# Reshaping a nanobody against a Bacillales helix-turn-helix protein

The surface this nanobody starts on is a patch of helices and loops on a helix-turn-helix protein from Bacillales. It offers greasy side chains to lean against and exposed backbone to hydrogen-bond with.

Target sequence: MTRTADTPHVVERERKKRELSQEQMAEKLNITRQYYNQLVNYNRVPSVKLAKEIASELGLDWTIFFVDKVNTEATFEGEQS

Starting nanobody: DVQLVESGGGLVQPGGSLRLSCAASGDTSSIVAMGWYRQAPGKQRELVATIFSDGTTFYADSVKGRFTISRDNAKNTVYLQMNSLRPEDTAVYYCNAYAEASDYSTTQYWGQGTLVTVSS

Co-folded model of the target and the binder:
């Protein structure tokens, strides 16, 4: 059960700011591009170790991967309902 | 495999309090986060609170200041203290755990849910 691309993953926003391709990100993280794509499309949840590596590369809080993406957007949507 | 068992739900009047418990068993050494989600009739499931193995906590804005998540590491049990309850808190509350499956990935586990009804 995946959330759709109409809620872009914050990792993708930060990647694009740094002008890195998904392939370049995957190489930095020692994972496949396919697995990277699964992460940013909410199909997989990374380990804490991988979450911290991604966060370090992009200047993010590693816990974002464990807060439901719906909950990040749902804080916005839940407050409107 | 991780098994999660919730308890503590019930009927309470507005302004009241309840404490939910979630006991984890099985491969608990791999758990990196535990928390609570809730689902009210006709609504999507939403995160309520999460506690990570390093003690970091997160709360939904709708419950900040009213709900407190805590953990007893010796019992592999997390608690949700719910104070100042409102009818809008009525939902089935689900315990959730994130457990590491590999060097790269994490799996989620869910309890069966416990009903909290806040009604006068």
């Amino acid at each position: 059960m995946t959330r759709t691309a109409d809620t872009p993953h914050v990792v993708e926003r930060e990647r694009k700011k740094r002008e890195l391709s998904q392939e370049q990100m995957a190489e930095k993280l020692n994972i496949t591009r396919q697995y990277y794509n699964q992460l940013v499309n909410y199909n997989r949840v990374p380990s804490v170790k991988l979450a911290k590596e991604i966060a370090s590369e992009l200047g993010l809080d590693w816990t974002i991967f464990f807060v439901d993406k719906v909950n990040t957007e749902a804080t916005f949507e839940g407050e409107q309902s | 495999d991780v098994q999660l068992v919730e308890s503590g739900g019930g009927l309470v009047q507005p302004g009241g309090s309840l404490r939910l418990s979630c006991a984890a068993s099985g491969d608990t050494s791999s758990i990196v986060a535990m928390g609570w989600y809730r689902q009210a009739p006709g609504k999507q499931r939403e995160l309520v609170a999460t506690i990570f193995s390093d003690g970091t906590t997160f709360y939904a804005d709708s419950v900040k200041g009213r709900f407190t998540i805590s953990r007893d590491n010796a019992k592999n049990t997390v608690y949700l203290q719910m104070n100042s309850l409102r009818p809008e808190d009525t939902a089935v509350y689900y315990c959730n755990a994130y457990a590491e499956a590999s060097d790269y990935s994490t799996t989620q586990y869910w309890g069966q849910g416990t009903l909290v009804t806040v009604s006068s």

Both chains are numbered sequentially, without an antibody numbering scheme. All structures are computed, and every verdict on binding is a prediction from a modeled interface, not a measurement.

At the start, the binder's CDR3 loop follows the target's V45, P46 and S47, with binder Y104 reaching target I31, Y35 and L50. In CDR2, binder F52 covers target W62, T63 and F66, while binder F58 meets target T63 and V67. Every replacement below is made in the binder, on the best design so far.

## E100I, S102N, T106V

What happens when three polar CDR3 residues change together? The design ranks far worse, and the model cannot place it reliably. Binder E100 and T106 had hydrogen-bonded to the target's backbone from P46 to V48. Isoleucine and valine side chains cannot do that, which may contribute to the loss.

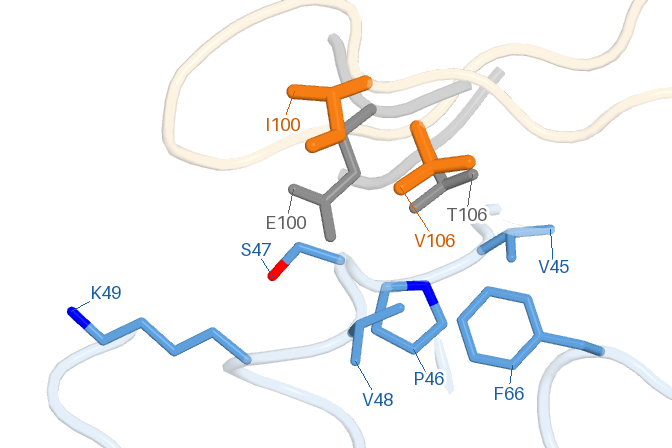
T106V and E100I are laid onto the earlier pose near target V45 to K49, with old side chains gray, new ones orange and target residues blue. Throughout, dashed lines are the polar contacts of just the one model drawn; the text goes by what most predictions agree on, which may be fewer bonds.

## A33I, T56S, S105E, T106A

How does a change spread over all three CDRs fare? It comes out ahead in the prediction and becomes the best design so far. The binder settles differently, with I33 now against target F66, and E105 touching target Y35 and forming a salt bridge with R44. Binder A106 gives up threonine's side-chain contacts but keeps the backbone bond to target V45, while S56 sits clear. The new hydrophobic contact and charge pair plausibly explain the gain, though neither is tested alone.

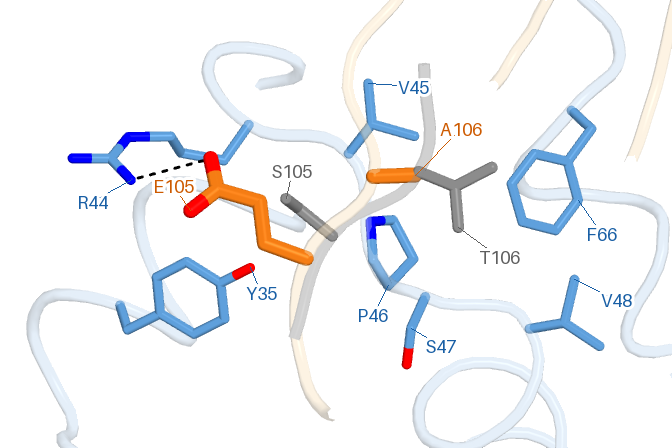
T106A and S105E are shown beside target Y35, R44 and V45.

## F52W, S102N, D103L, A106S

Does a larger ring at 52 pay, alongside three CDR3 replacements? The design ranks worse. In an altered pose, binder W52 adds target F66 to its neighbors, S106 bonds to the backbone of target P46, and L103 keeps the backbone bond to target S47. These contacts do not explain the decline.

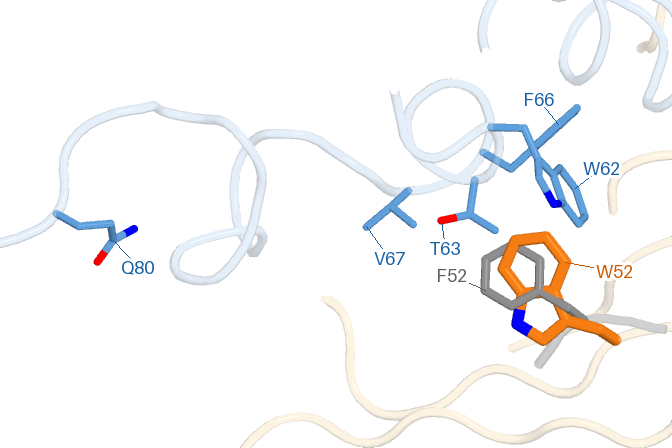
F52W is shown with target W62, T63 and F66.

## F52S, Y98W, D103F, Y104H

What if the aromatic rings are redistributed? The design scores far below the best so far, with no dependable binding pose. Serine cannot cover target W62 and T63 as binder F52 did, but the residues facing target F66 and L50 change too, so the blame cannot be assigned.

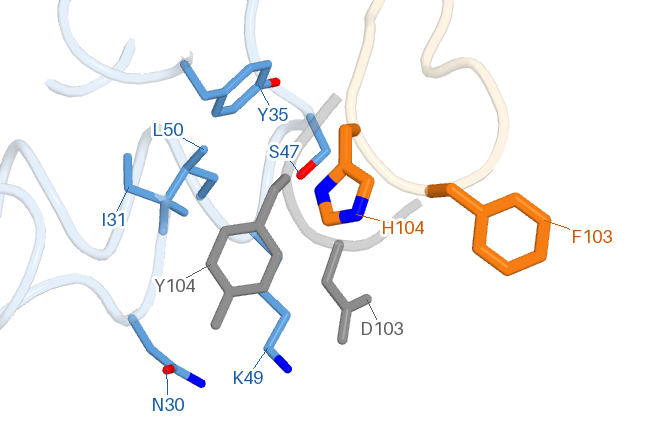
Y104H and D103F are shown near target I31, Y35, S47 and L50.

## E100T, S102T, D103Y, A106I

How does CDR3 take to branched and aromatic side chains? The set is predicted to weaken binding greatly, and no trustworthy complex emerges. Threonine may be too short to reach the backbone of target V48 as binder E100 did, and I106 may crowd the loop beside target V45.

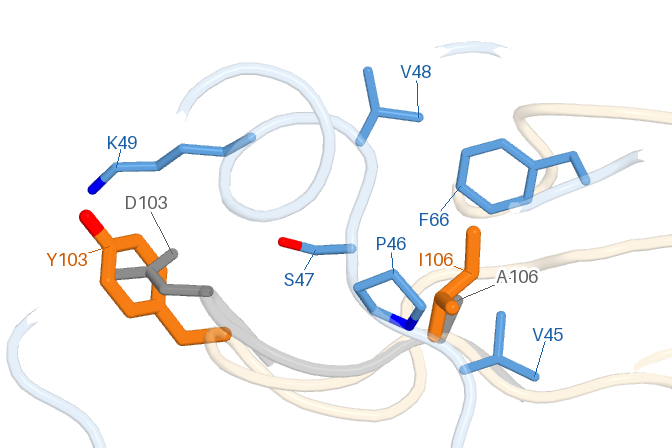
A106I and D103Y are laid onto the earlier pose near target V45 to K49.

## D54G, F58Y, A106S

What do a glycine and two added hydroxyls do? The ranking is about level, so the design is not kept. Binder position 54 stays off the target, Y58 meets target V67 as phenylalanine did, and S106 again bonds to the backbone of target P46. Serine appears tolerable at 106, suggesting that its earlier companions caused that decline.

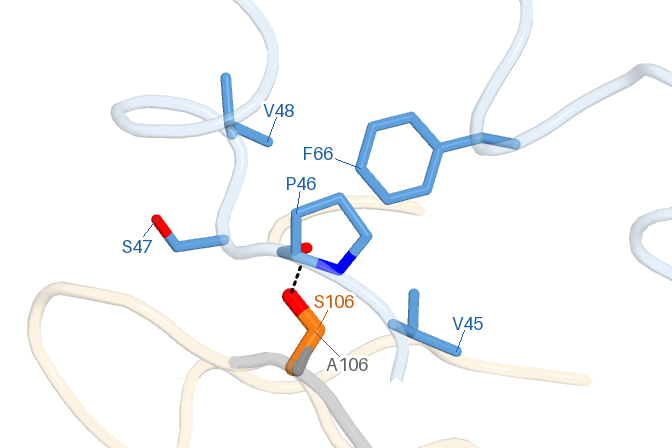
A106S is shown near target V45, P46 and S47, with the old binder laid onto the new pose.

## I33Q, S56V

What comes of making 33 polar and 56 hydrophobic? The design falls far behind in the prediction. Binder Q33 only grazes target F66, where isoleucine sat snugly, and V56 finds no partner. Binder F58 gains target T63, but E105 leaves target Y35. Losing hydrophobic cover on F66 is the likeliest cause.

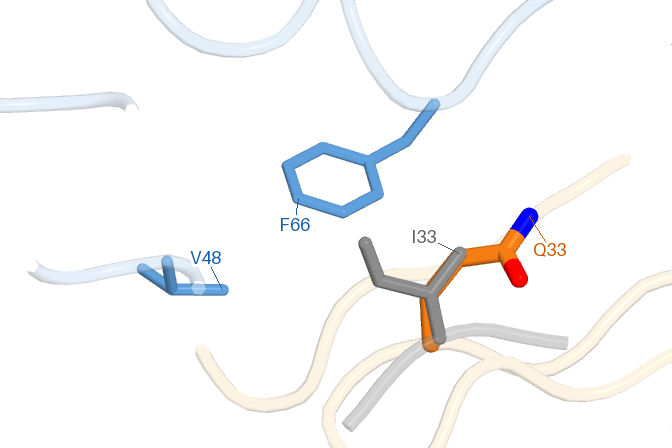
I33Q is shown beside target V48 and F66.

## Y98Q, E105Q

How do two glutamines fare in CDR3? They are expected to hurt. Binder Q98 bonds to the backbone of target P46 but abandons V45 and F66, and neutral Q105 loses the salt bridge to target R44. As the binder moves, its residues 104 and 106 also lose their backbone bonds. The new hydrogen bond seems poor compensation.

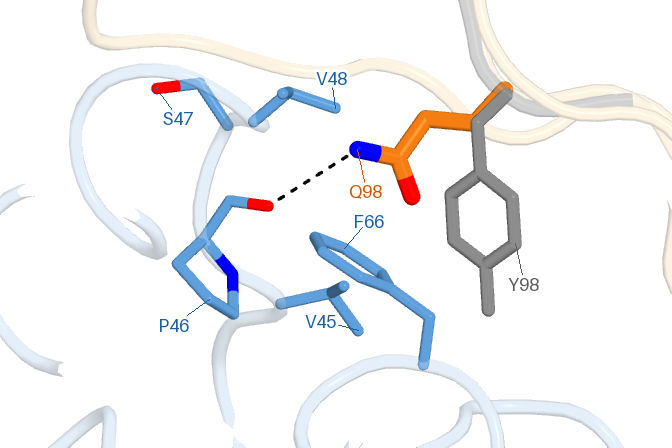
Y98Q is shown near target V45, P46 and F66, with the old binder laid onto the new pose.

## F58L, Q108L

And two leucines, in CDR2 and CDR3? They are predicted to strengthen binding, and both are carried forward. Binder F58 touched only target V67, whereas L58 also reaches A74, T75 and F76 in a strand near the target's C-terminus. In the adjusted pose, binder T57 pairs backbones with target E77, and binder L47 meets target T72. Since L108 has no lasting contact, the likelier cause is leucine at 58 letting that strand lie against CDR2.

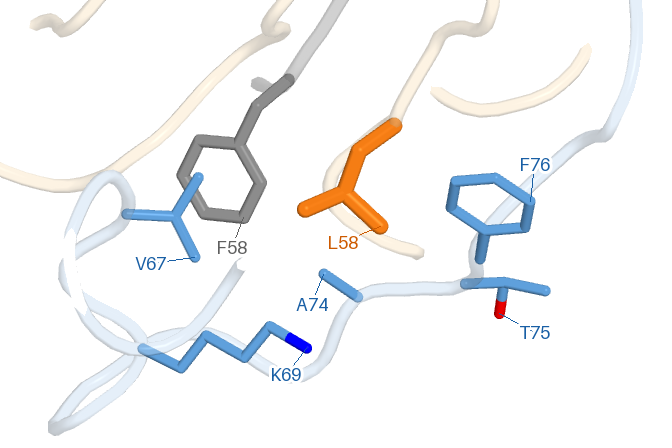
F58L is shown with target V67, A74, T75 and F76.

## S56T, Y98F, E100D, E105Q

What is the effect of four conservative replacements? Together they rank far worse. Binder F98 and D100 keep their predecessors' contacts, but Q105 holds target R44 with a hydrogen bond in place of the salt bridge. The binder also moves, T56 loses its light touch on the target strand, and T57 no longer pairs with target E77. Both the lost charge and the loosened strand may matter.

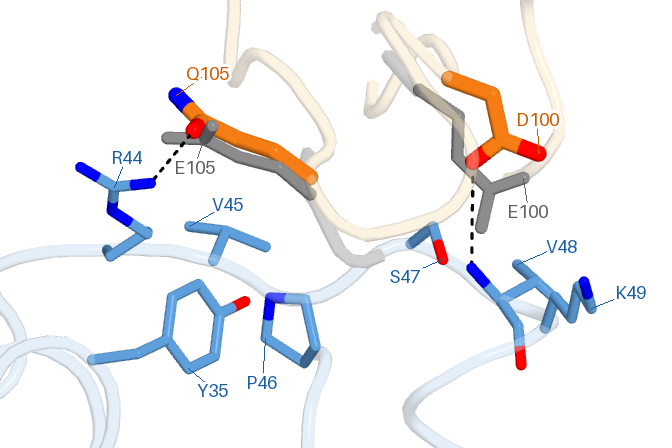
E105Q and E100D are shown near target R44, S47 and V48.

## S56G, Y104W, A106T

What follows from trimming 56 while enlarging 104 and 106? The design scores below the best so far. Binder G56 still only brushes the target, and W104 trades contact with target I31 for Y35. Binder T106 bonds to the backbone of target P46 and leans on S47, from which binder E100 withdraws. Extra bulk may unsettle CDR3, though the contacts give no clear cause.

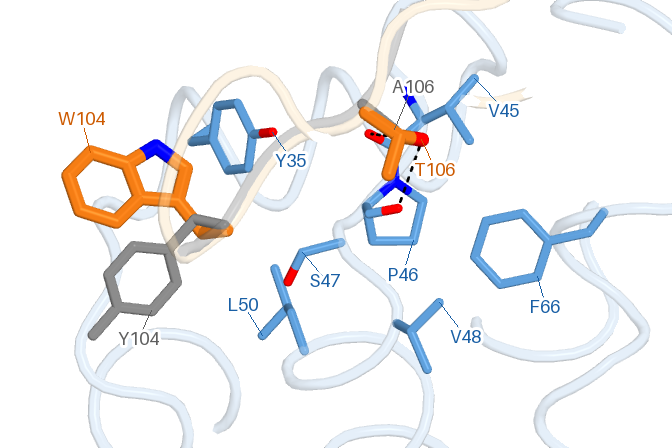
Y104W and A106T are shown near target Y35, P46, S47 and L50.

## F52D, S56D, S102R, A106L

How do three new charges and a leucine fare? They are expected to hurt badly, and the model finds no convincing pose. Binder F52 had lain against target W62, T63 and F76, a largely nonpolar setting ill suited to aspartate. Binder D56 could also repel target E77, and L106 may be too large.

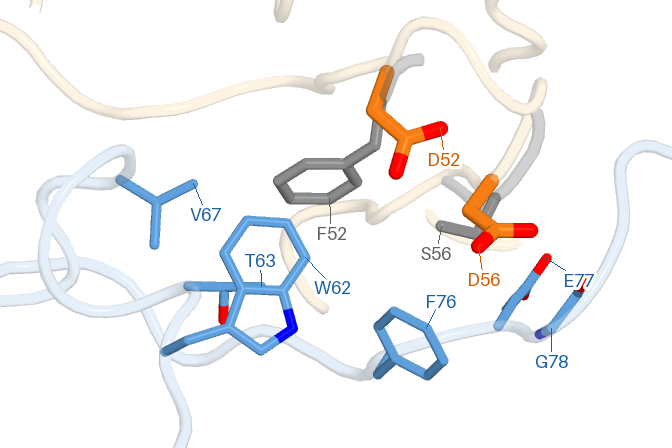
F52D and S56D are laid onto the earlier pose near target W62, T63, F76 and E77.

## I33V, M34T, L58Y, A106I

What if CDR1 side chains shrink while 58 and 106 grow? The design ranks far worse. Binder V33 still meets target F66 and T34 stays clear, but Y58 retains only target V67, and the backbone pairing with target E77 disappears. Binder I106 touches target V45 without alanine's backbone bond. Either larger residue could underlie the changed pose.

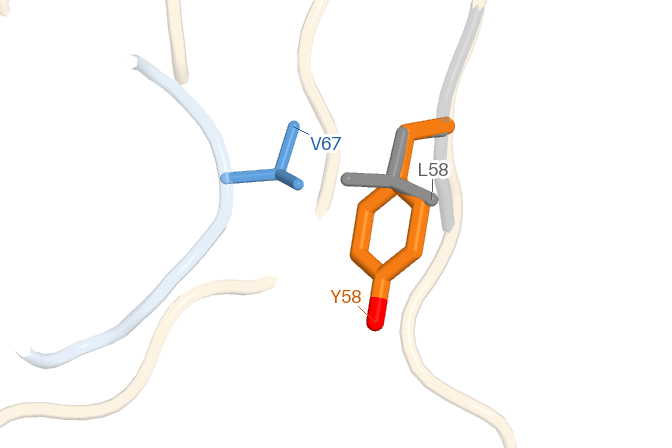
L58Y is shown beside target V67, with the old binder laid onto the new pose.

## V32S, L58H, Y104H, T107I

Where do two histidines, a serine and an isoleucine leave the design? It comes out roughly even and is set aside. Binder H58 lets go of the target strand, whose backbone pairing is lost, and S32 only skims target V48. However, binder H104 keeps tyrosine's contacts, E100 closes on target V48, and D103 gains a salt bridge with target K49. These CDR3 gains may offset the losses.

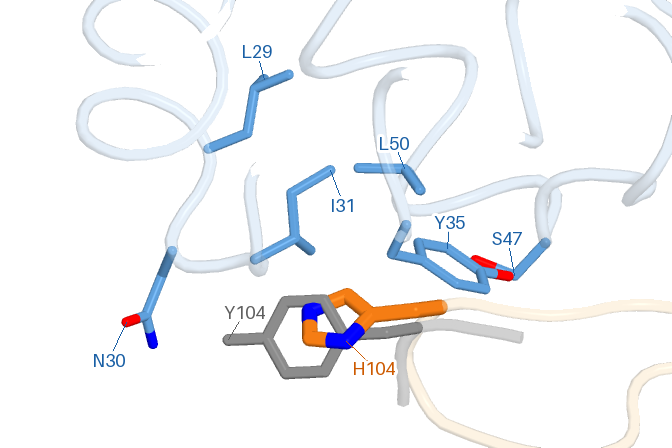
Y104H is shown with target I31, Y35, S47 and L50.

## G55N, Y98W, A106P

How does proline at 106 fare with replacements at 55 and 98? The combination is predicted to weaken binding sharply. Binder W98 still covers target V45 and F66, and N55 stays clear. Proline has no backbone NH to donate, and binder P106 loses the bond to target V45. The binder repositions and loses much of its hold on the target strand, which probably adds to the cost.

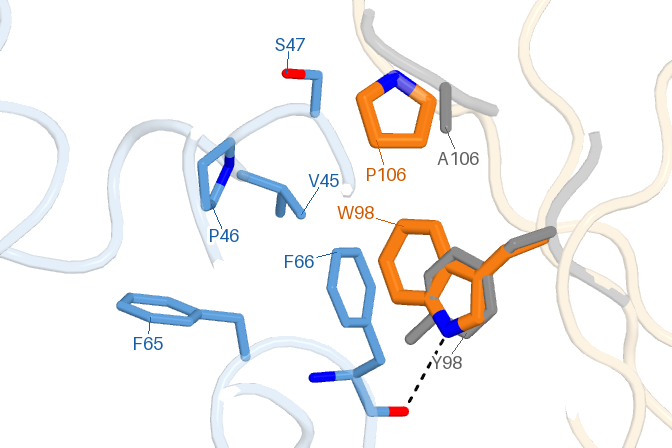
A106P and Y98W are shown near target V45, P46 and F66, with the old binder laid onto the new pose.

## I51R, F52H, E100N, A106H

What do four polar replacements across CDR2 and CDR3 bring? The design lands far behind in the prediction, without a reliable pose. Binder I51 made no lasting target contact, so arginine there might disturb the nanobody's own fold. Histidine also makes 52 less hydrophobic and 106 much larger, and these effects cannot be separated.

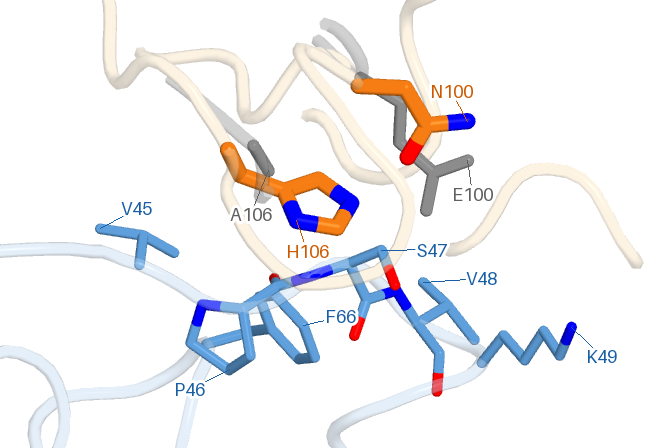
A106H and E100N are laid onto the earlier pose near target V45 to K49.

## S53G, D54E, Y59T

What happens when only CDR2 changes? The design ranks better and becomes the best so far. Binder E54, longer than aspartate, reaches target Q80 with a hydrogen bond, and S56 settles against target G78, while G53 makes no contact. Binder T59 keeps the backbone pairing with target T75 but leaves E77, and binder K64 loses its salt bridge to that residue. A better fit along the target's tail may outweigh these losses.

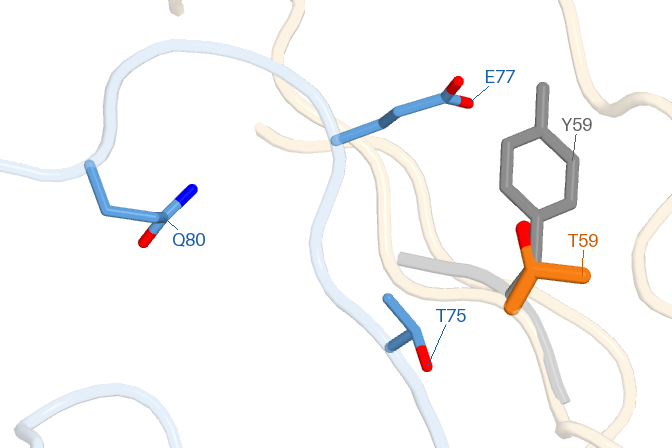
Y59T is shown near target T75, E77 and Q80.

## E54D, L58H, Y104H

How do the two histidines fare with aspartate back at 54? This design is expected to bind more weakly. Binder D54 no longer reaches target Q80, H58 keeps only target V67, and in the changed pose binder F52 loses target F76 and Y37 loses target D68. Since binder H104 preserves tyrosine's contacts, CDR2 is the likelier source of the decline.

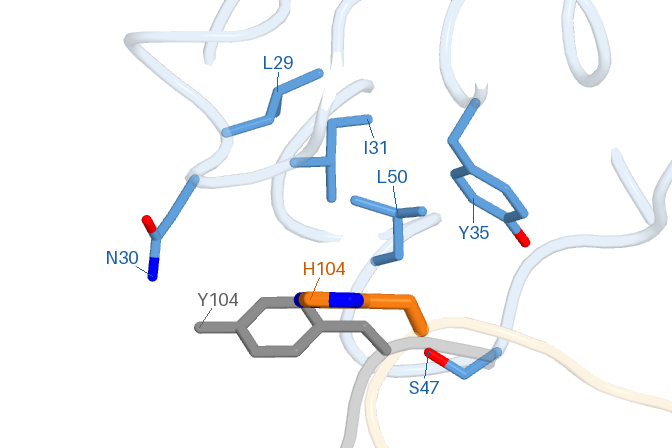
Y104H is shown beside target I31, Y35, S47 and L50.

## What this target wants from a binder

The best design overall is the one made by S53G, D54E and Y59T, which also carries A33I, T56S, F58L, S105E, T106A and Q108L. It ranks far better than the start, and its predicted interface is confident.

Final nanobody: DVQLVESGGGLVQPGGSLRLSCAASGDTSSIVIMGWYRQAPGKQRELVATIFGEGSTLTADSVKGRFTISRDNAKNTVYLQMNSLRPEDTAVYYCNAYAEASDYEATLYWGQGTLVTVSS

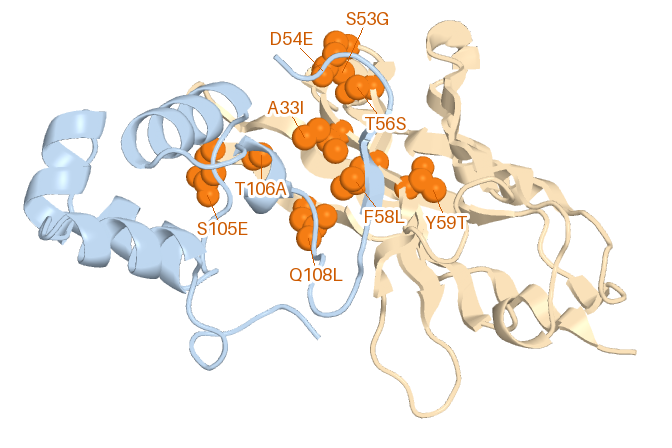
The whole final complex shows the target in pale blue and the binder in pale orange, with side chains that differ from the start as orange spheres.

The predictions favor hydrophobic cover at the center: binder I33 and Y98 on target F66, and binder F52 on target W62, T63 and F76. Every design with a polar replacement at 33 or 52, or glutamine at 98, falls behind, though always alongside other replacements.

In CDR3, they favor intact backbone bonds to target V45 and S47, with a small residue, alanine or serine, at binder 106. Glutamate suits binder 105, opposite target R44, and binder 100, by the backbone of target V48. Binder 104 rests a ring against target I31 and L50, where tyrosine serves and histidine makes similar contacts.

In CDR2, they favor leucine at binder 58, the only residue tried there that nestles against target A74 to F76. Binder 57 and 59 pair backbones with that strand, and glutamate at binder 54 reaches target Q80.

On this evidence, avoid bulk or proline at binder 106, loss of the charge at 105, and rings at 58 that give up the target strand.